# A minibinder against a CHC2-type zinc finger protein

The starting design is an 85-residue minibinder that lays its β-strands and a loop against a CHC2-type zinc finger domain-containing protein from Gammaproteobacteria. All structures and binding effects here are model predictions, and experiments could show otherwise.

Target: MSERIPQDFIDDLIERADIGEVIGRRVEIKKAGKEFKACCPFHNEKTPSFTVSPEKGFYHCFGCGAHGTALGFLMDYERLTFVEAIEEVAKMLGVKYLREKKI

Starting design: MKRYRATILRIEKVGSKVLKVLEIDEEQLKKFNNDKELAKIIKKILGLPNAKVDADQTDPGPYKLLIKENGKSMSVLIEVEELPQ

The predicted pose of the binder on its target:
């Protein structure tokens, strides 16, 4: 059963999450100026076309077009549901939250 | 003369939303490679004349922007593809 997560908590979590850290724990990324680059984890390539912008809060691969936020990355890369992706980011930040239960 | 399709995307918490699709030529594309010109174009297209636009282009092709207005921000991605002759 899916529990509701307060919208304010989700917004705060997304704002605090460092997409470079989220992706960097899973993909070997290298700093290139204000961004990071890597070979894309979503398609096969030898040339790094996968970019991560912590300042702008999203990733984009100009080789295959994959893009998204840290949450989108977790959902696509680790095949998580939205709720599972939120829980993963909360775990990384050391943040506990209370789900609203239907009674 | 080559033609291009520019797709302007707003990055959302999950997924993205197409805000606008344009067809442009090579001369118009050159303006996208200038941060100041790109900022003018995007503010006009989105109807945000007072917004602050931070464009930071490290490679040719996709353009990543952060648009700020009234203490709020949104992330925008512009994808450009060459159209067939």
């Amino acid at each position: 059963m899916s529990e509701r997560i307060p919208q304010d908590f989700i917004d705060d979590l997304i704002e605090r999450a460092d997409i470079g850290e989220v992706i960097g724990r899973r993909v070997e990324i290298k700093k290139a100026g204000k961004e990071f680059k890597a070979c894309c984890p979503f398609h096969n390539e030898k040339t790094p076309s996968f970019t991560v912008s912590p300042e702008k809060g999203f990733y984009h691969c100009f080789g295959c077009g994959a893009h998204g936020t840290a949450l989108g990355f977790l959902m696509d890369y680790e095949r998580l549901t939205f709720v599972e992706a939120i829980e993963e980011v909360a775990k990384m930040l050391g943040v506990k939250y209370l789900r609203e239960k239907k009674i | 003369m080559k033609r291009y399709r520019a797709t302007i995307l707003r990055i959302e918490k999950v997924g993205s939303k197409v805000l606008k699709v344009l067809e442009i030529d090579e001369e118009q594309l050159k303006k996208f490679n200038n941060d100041k010109e790109l900022a003018k174009i995007i503010k006009k297209i989105l109807g945000l004349p007072n917004a602050k636009v931070d464009a930071d282009q490290t490679d040719p092709g996709p353009y990543k922007l952060l648009i700020k207005e009234n203490g709020k921000s949104m992330s925008v991605l512009i994808e450009v593809e060459e159209l067939p002759q």

At the centre, the binder's Ile11, Ser16, Pro62, Ser75, Leu77 and Glu79 meet a sheet surface bearing the target's Phe58, His60 and His67. To one side, the binder's Lys13 and Val14 reach helices carrying the target's Ile14, Met75 and Phe82. To the other, the binder's Asp59 and Lys64 form salt bridges with the target's Lys37 and Glu35, while its Asp54 and Asp56 lie near the like-charged target Glu55.

Every change is made in the binder, and each variant is built on and compared with the baseline, the best design so far.

## The helix-facing loop and fourth strand

Q: What does Lys13Tyr do in the loop?

A: Expected affinity is essentially unchanged, so the baseline stays. Tyrosine gives up lysine's salt bridge with the target's Asp11 but adds contact with Ile10, keeping the Ile14 contact and the backbone hydrogen bond to Thr69. The loss and gain may roughly cancel.

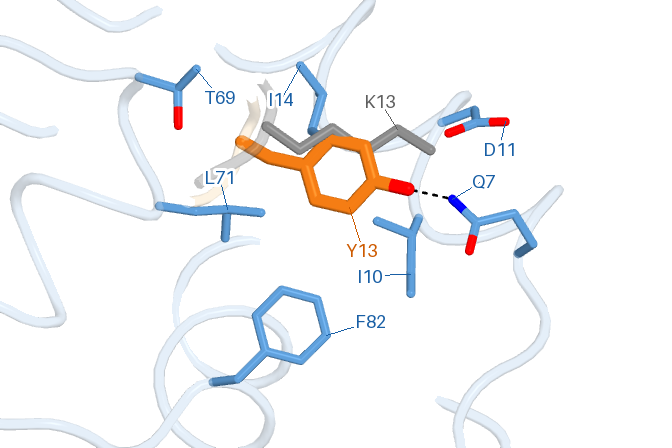
Lys13Tyr near the target's Ile10, Asp11, Ile14 and Thr69, with the old side chain gray, the new one orange and target residues blue. Here and below, any dashes link polar atoms that lie close in one sampled model; some don't hold up in repeat predictions, and the text doesn't count them.

Q: How does Pro62Val fare in the fourth strand?

A: It outperforms by a wide margin in silico and becomes the baseline. Proline touches the target's His60 and Phe62, whereas valine keeps only His60. Nearby, the binder's Asp54 gains a salt bridge to target Lys56, binder Leu66 replaces Lys64 in resting against that lysine, and binder Asp59 reaches target Phe62. Valine suits a β-strand much better than proline, so the benefit plausibly comes from a better-seated sheet.

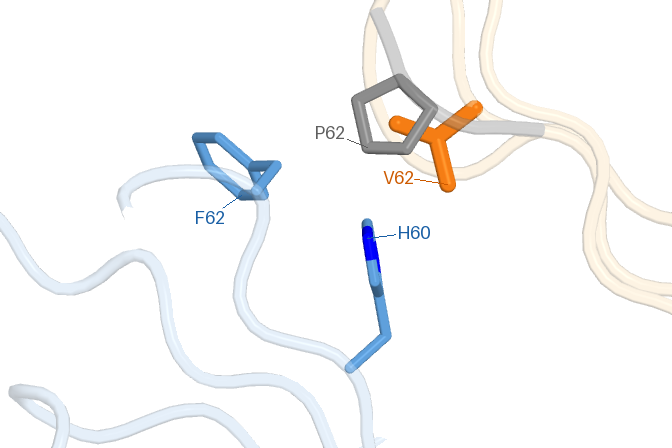
Pro62Val beside the target's His60 and Phe62.

## The third strand and its neighbours

Q: What follows from Asp56Ser in the third strand?

A: Affinity is expected to fall sharply, and the change is dropped. In this baseline, the aspartate sits near the target's Glu55 but forms salt bridges with its Lys34 and Lys56. With neutral serine, the binder cannot be placed reliably, suggesting that those attractions outweigh the repulsion in this setting.

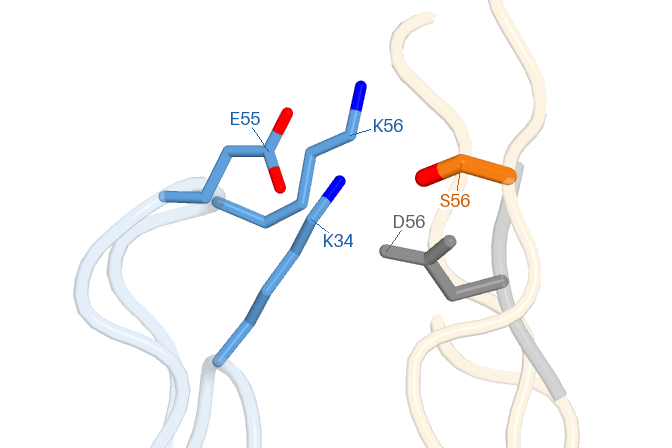
Asp56Ser with the target's Lys34, Glu55 and Lys56.

Q: How does Ala55Pro + Thr58Met + Asp59Ile + Val62Tyr, in the third and fourth strands, compare?

A: It underperforms badly in silico and is set aside. In the baseline, binder Ala55 has no steady contact, Thr58 hydrogen-bonds to target Glu35, Asp59 pairs with target Lys37, and Val62 touches target His60. The variant has no dependable binding position. A proline in a strand, lost polar partners and a bulky tyrosine are all possible causes.

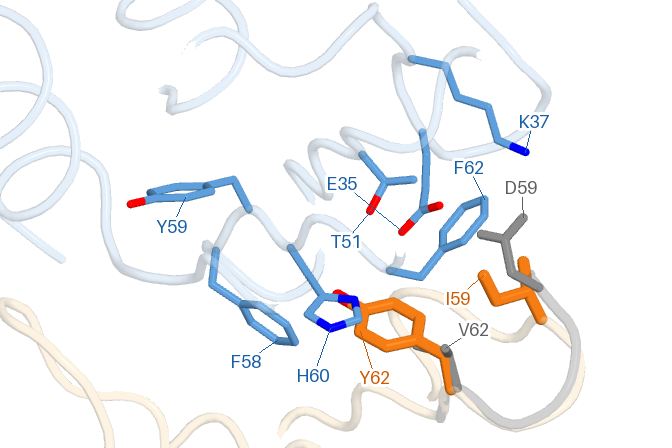
Asp59Ile and Val62Tyr laid onto the earlier design's pose, near the target's Glu35, Lys37, His60 and Phe62.

Q: What about Ile11Val + Lys64Arg, in the first and fourth strands?

A: The pair is expected to reduce affinity greatly and is not kept. Binder Ile11 lies against the target's Phe58, His67 and Gly68, while binder Lys64 engages its Glu35, Thr51 and Phe58. Both substitutions are conservative, yet the docking becomes uncertain. A shorter hydrophobic group or a broader charged one may fit poorly.

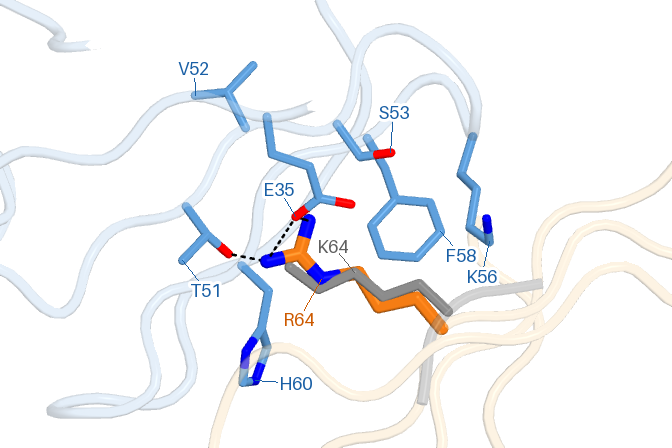
Lys64Arg among the target's Glu35, Thr51, Phe58 and His60.

## Around the helices and histidines

Q: How does Val14Met + Val62His, in the loop and fourth strand, turn out?

A: It underperforms heavily in silico, leaving the baseline in place. The binder's Val14 nestles against target Met75 and Phe82, and its Val62 against target His60. No trustworthy complex emerges with flexible methionine and polar histidine in place of these compact groups, though either could be responsible.

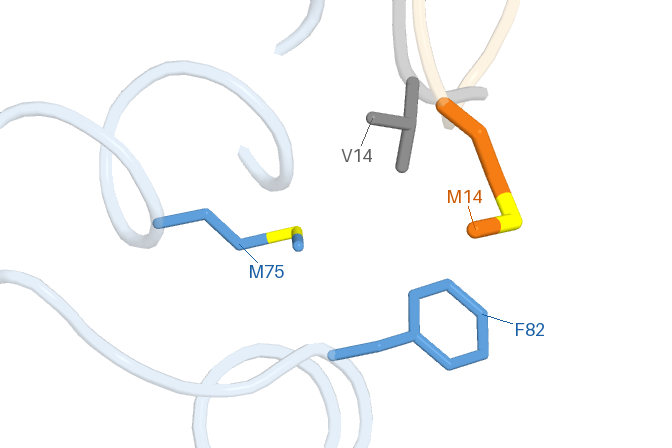
Val14Met laid onto the earlier design's pose, beside the target's Met75 and Phe82.

Q: What does Lys13Tyr do now that the binder carries Val62?

A: Again it performs on a par in silico, and lysine stays. Tyrosine exchanges the salt bridge to target Asp11 for hydrogen bonds to Asp11 and Gln7, and extends to Phe82 while still touching Ile10 and Ile14. Wider contact alone does not appear to secure an advantage.

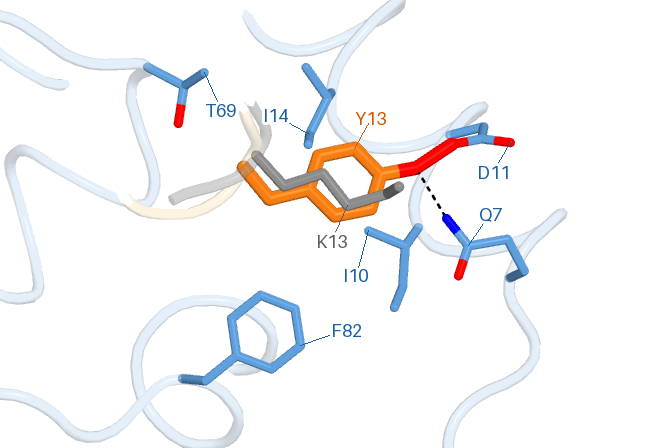
Lys13Tyr with the target's Gln7, Ile10, Asp11, Ile14 and Phe82.

Q: What is the effect of Ser16Leu + Leu66Asn, in the second and fourth strands?

A: A large drop in affinity is expected, so neither change is kept. Leucine cannot make the side-chain hydrogen bond that serine can offer target His67, and asparagine is a poor substitute for leucine against the hydrocarbon stem of target Lys56. Either mismatch might explain why the binder's placement is unresolved.

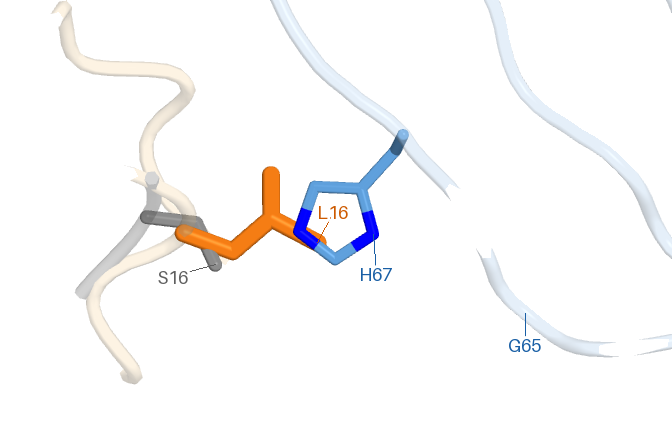
Ser16Leu laid onto the earlier design's pose, near the target's Gly65 and His67.

Q: How does Val14Ile compare in the loop?

A: It is expected to leave affinity about where it is, and valine stays. Isoleucine touches the same target residues, Met75 and Phe82. This hydrophobic patch seems to accommodate an extra carbon without rewarding it.

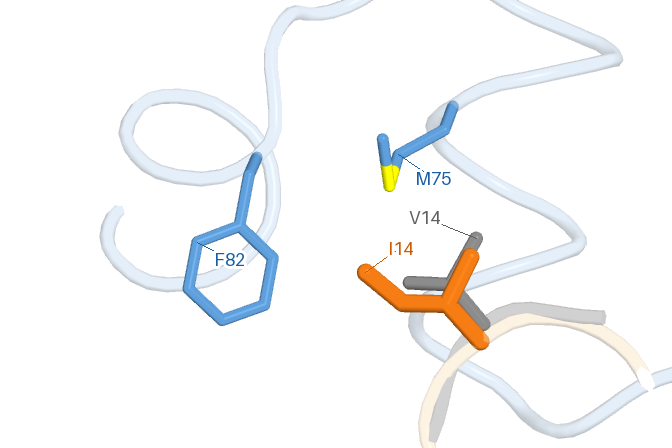
Val14Ile against the target's Met75 and Phe82.

Q: What happens with Ser73Ala + Glu79Asp in the fifth strand?

A: The variant underperforms severely in silico and is discarded. Binder Ser73 has no steady target contact, while Glu79 hydrogen-bonds to target His60. The variant finds no convincing orientation. Aspartate may fall short of the histidine, but the contacts do not establish the cause.

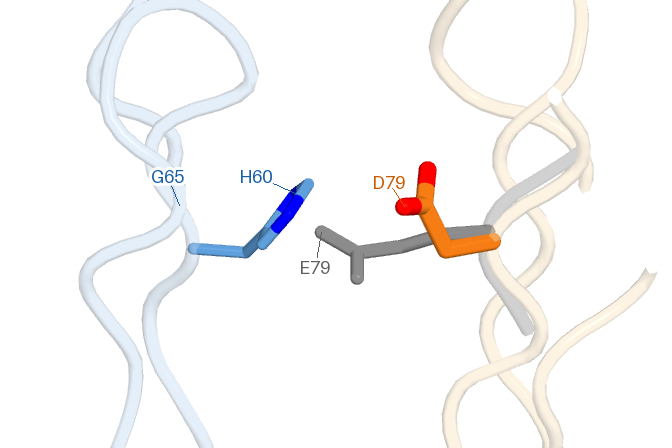
Glu79Asp laid onto the earlier design's pose, near the target's His60 and Gly65.

Q: What does Ile11Leu do in the first strand?

A: It is expected to reduce affinity substantially, so isoleucine stays. Leucine still meets the target's Phe58 and Gly68 but loses His67, and the binder's Ser16 no longer rests against that histidine either. Moving the side-chain branch seems to loosen the fit in this baseline.

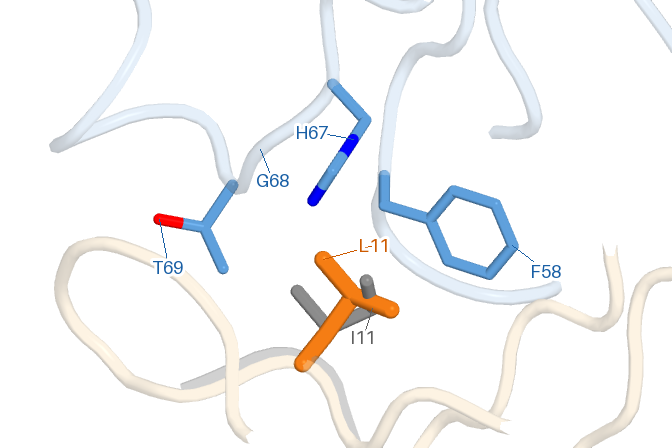
Ile11Leu with the target's Phe58, His67, Gly68 and Thr69.

## Across the sheet

Q: How does Ile11Leu + Lys13Tyr + Asp56Ser + Lys64Gly, spanning the loop and several strands, perform?

A: It is expected to enhance affinity, and all four changes enter the baseline. Binder Leu11 trades target His67 for Thr69. Binder Tyr13 adds target Leu71 and Phe82, hydrogen-bonding to Asp11 but no longer to Thr69. Binder Ser56 replaces aspartate's salt bridges with a hydrogen bond to target Lys56, and Gly64 gives up lysine's bonds to target Glu35 and Thr51.

Meanwhile, binder Thr58 gains contact with target Phe58 and a backbone hydrogen bond to Lys37. Binder Asp59 bonds to target Thr51 and escapes the like charge of Glu35. Removing the long lysine may let the third strand settle closer, but Lys64Gly is not tested alone. Since Ile11Leu and Asp56Ser are each unfavorable individually, their effects evidently depend on their surroundings.

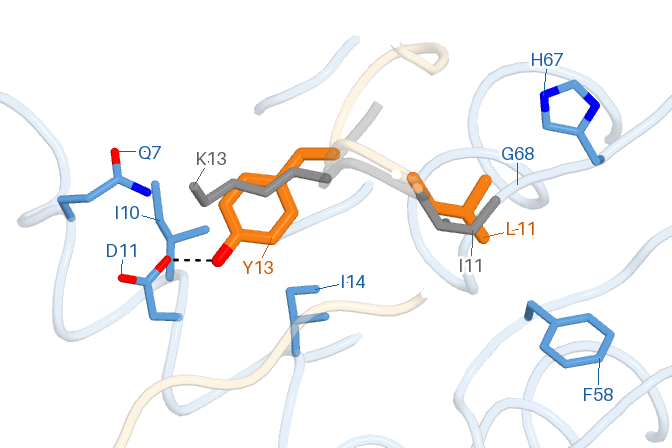
Lys13Tyr and Ile11Leu near the target's Ile10, Asp11, Ile14, Phe58 and Gly68.

Q: What comes of Leu11Tyr + Tyr13Lys + Thr58Ile + Leu77Gln, across the loop and sheet?

A: This set underperforms markedly in silico and is not carried forward. The binder's Leu11 and Leu77 both cover target Phe58, with Leu77 also meeting His60 and His67. Bulky tyrosine and polar glutamine could disrupt that cluster. The variant also removes the ring facing the target's helices and the hydroxyl that can bond to its Glu35. With no reliable complex, these possibilities remain unseparated.

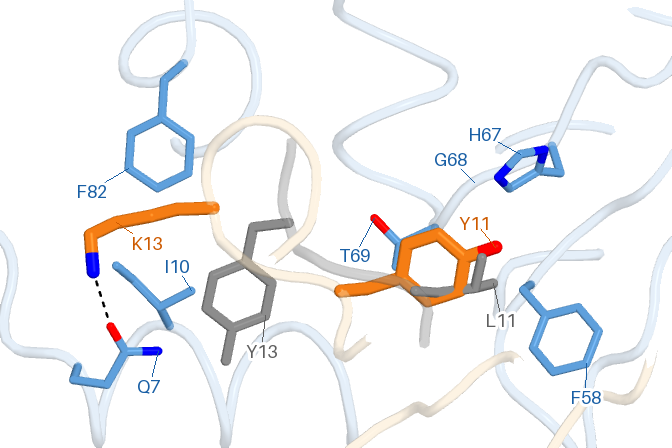
Tyr13Lys and Leu11Tyr near the target's Ile10, Phe58, His67 and Phe82.

Q: How does Tyr13Ile + Thr58Trp, in the loop and third strand, fare?

A: It outperforms in silico and becomes the baseline. Binder Ile13 keeps the target's Ile14 and Phe82, lets go of Ile10, Asp11 and Leu71, and regains the backbone bond to Thr69. Binder Trp58 loses threonine's hydrogen bond to target Glu35, but spreads across Glu35, Thr51, Ser53, Lys56, Phe58 and His60 while keeping the backbone bond to Lys37. The broad ring plausibly fills room left by the binder's Lys64, although neither change is isolated.

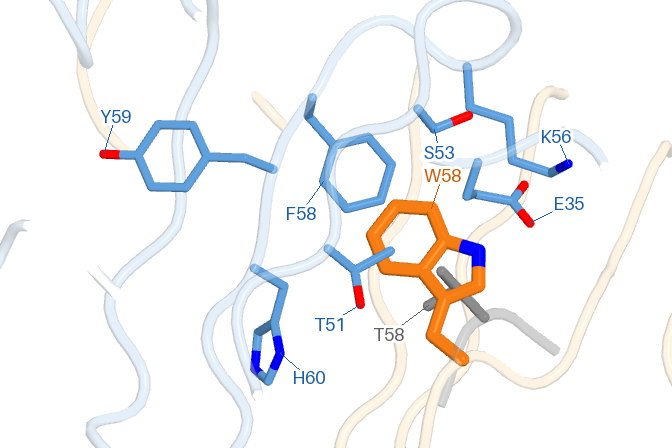
Thr58Trp among the target's Glu35, Thr51, Ser53, Lys56, Phe58 and His60.

## The rim of the interface

Q: What does reversing a fifth-strand charge with Glu79Arg do?

A: Little difference in affinity is expected, and glutamate stays. Arginine loses the hydrogen bond to target His60 and only grazes His60 and Gly65. That bond therefore seems dispensable in this baseline.

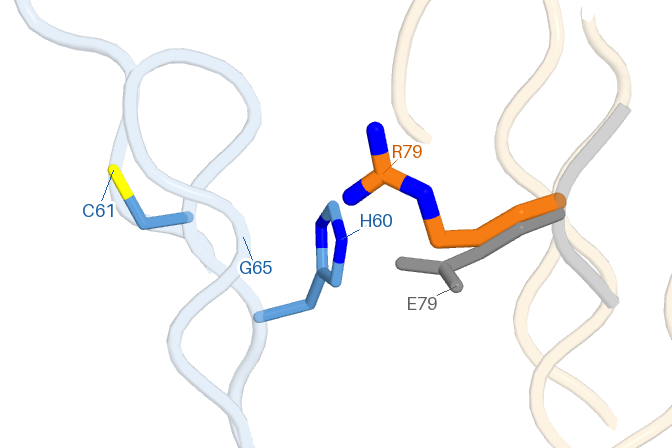
Glu79Arg near the target's His60, Cys61 and Gly65.

Q: And Glu12Asn in the loop?

A: It runs about level in silico, so the baseline holds. Both side chains merely brush target Thr69, which probably leaves the charge with little to do at the interface.

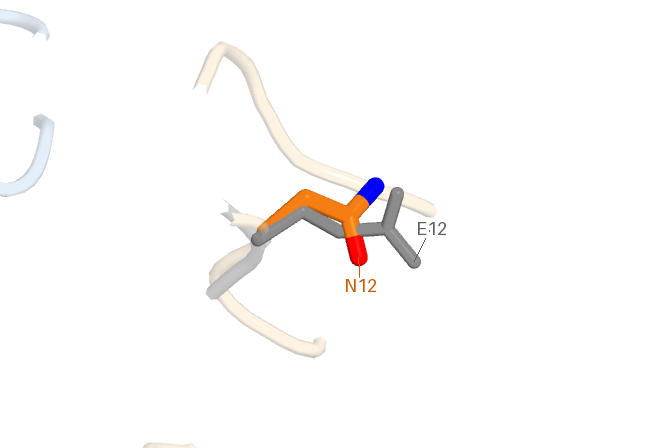
Glu12Asn, with no target residue close enough to be drawn.

Q: How does Val14Trp + Ser56Tyr, in the loop and third strand, compare?

A: Affinity is expected to drop steeply, and the pair is rejected. Binder Val14 already fits against target Met75 and Phe82, while binder Ser56 now only skims target Glu35 and Lys56. With large rings at both sites, the binding arrangement is uncertain, perhaps because one or both crowd the interface.

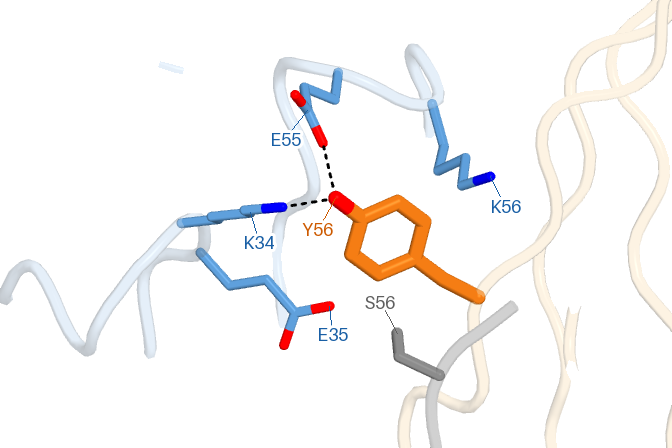
Ser56Tyr near the target's Lys34, Glu35, Glu55 and Lys56.

Q: What results from Ala55Phe + Ser75Ala, in the third and fifth strands?

A: In silico it underperforms by a large margin and is not adopted. Binder Ala55 makes only slight contact with target Lys56, whereas Ser75 hydrogen-bonds to that residue's backbone and touches target Phe58. Added bulk or the missing hydroxyl could explain the lack of a well-defined complex.

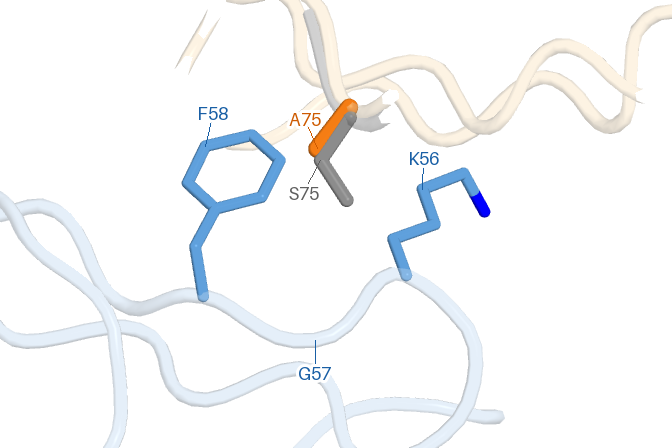
Ser75Ala laid onto the earlier design's pose, beside the target's Lys56, Gly57 and Phe58.

## The resulting interface

The best design carries Ile11Leu + Lys13Ile + Asp56Ser + Thr58Trp + Pro62Val + Lys64Gly. It far outperforms the starting design in silico, and its interface is predicted with confidence.

Final design: MKRYRATILRLEIVGSKVLKVLEIDEEQLKKFNNDKELAKIIKKILGLPNAKVDASQWDPGVYGLLIKENGKSMSVLIEVEELPQ

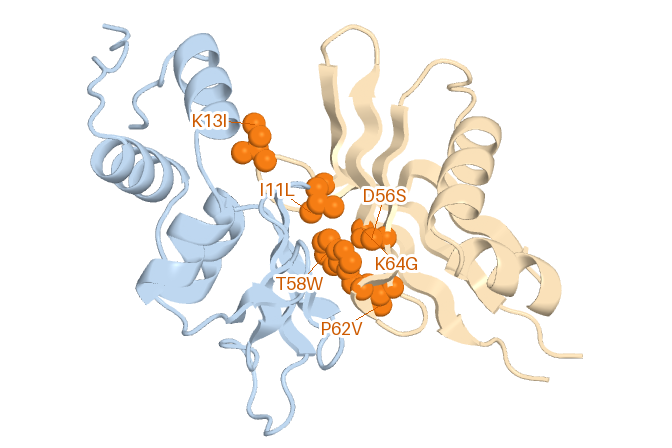
The final complex, with the target pale blue, the binder pale orange and side chains that differ from the start as orange spheres.

The predictions favor hydrophobic cover over the target's Phe58 and His60, supplied by the binder's Leu11, Trp58, Val62 and Leu77. Valine in place of proline at binder position 62 is the clearest single gain, while Trp58 is supported only alongside Gly64 and Ile13. Against the target's Met75 and Phe82, binder position 14 suits valine or isoleucine. Position 13 accepts more varied side chains.

Around this core, the favored design keeps binder Ser16 and Ser75 hydrogen-bonded to target His67 and the Lys56 backbone, and binder Asp54 and Asp59 paired with target Lys56 and Lys37. Charge seems to matter little at binder positions 12 and 79.

The predictions argue against making Ile11Leu or Asp56Ser without their accompanying changes. More tentatively, since the evidence comes from combined changes, they discourage large rings at binder positions 11, 14, 55, 56 and 62, polar replacements for its Leu66 and Leu77, and loss of its hydrogen-bonding serines at 16 and 75.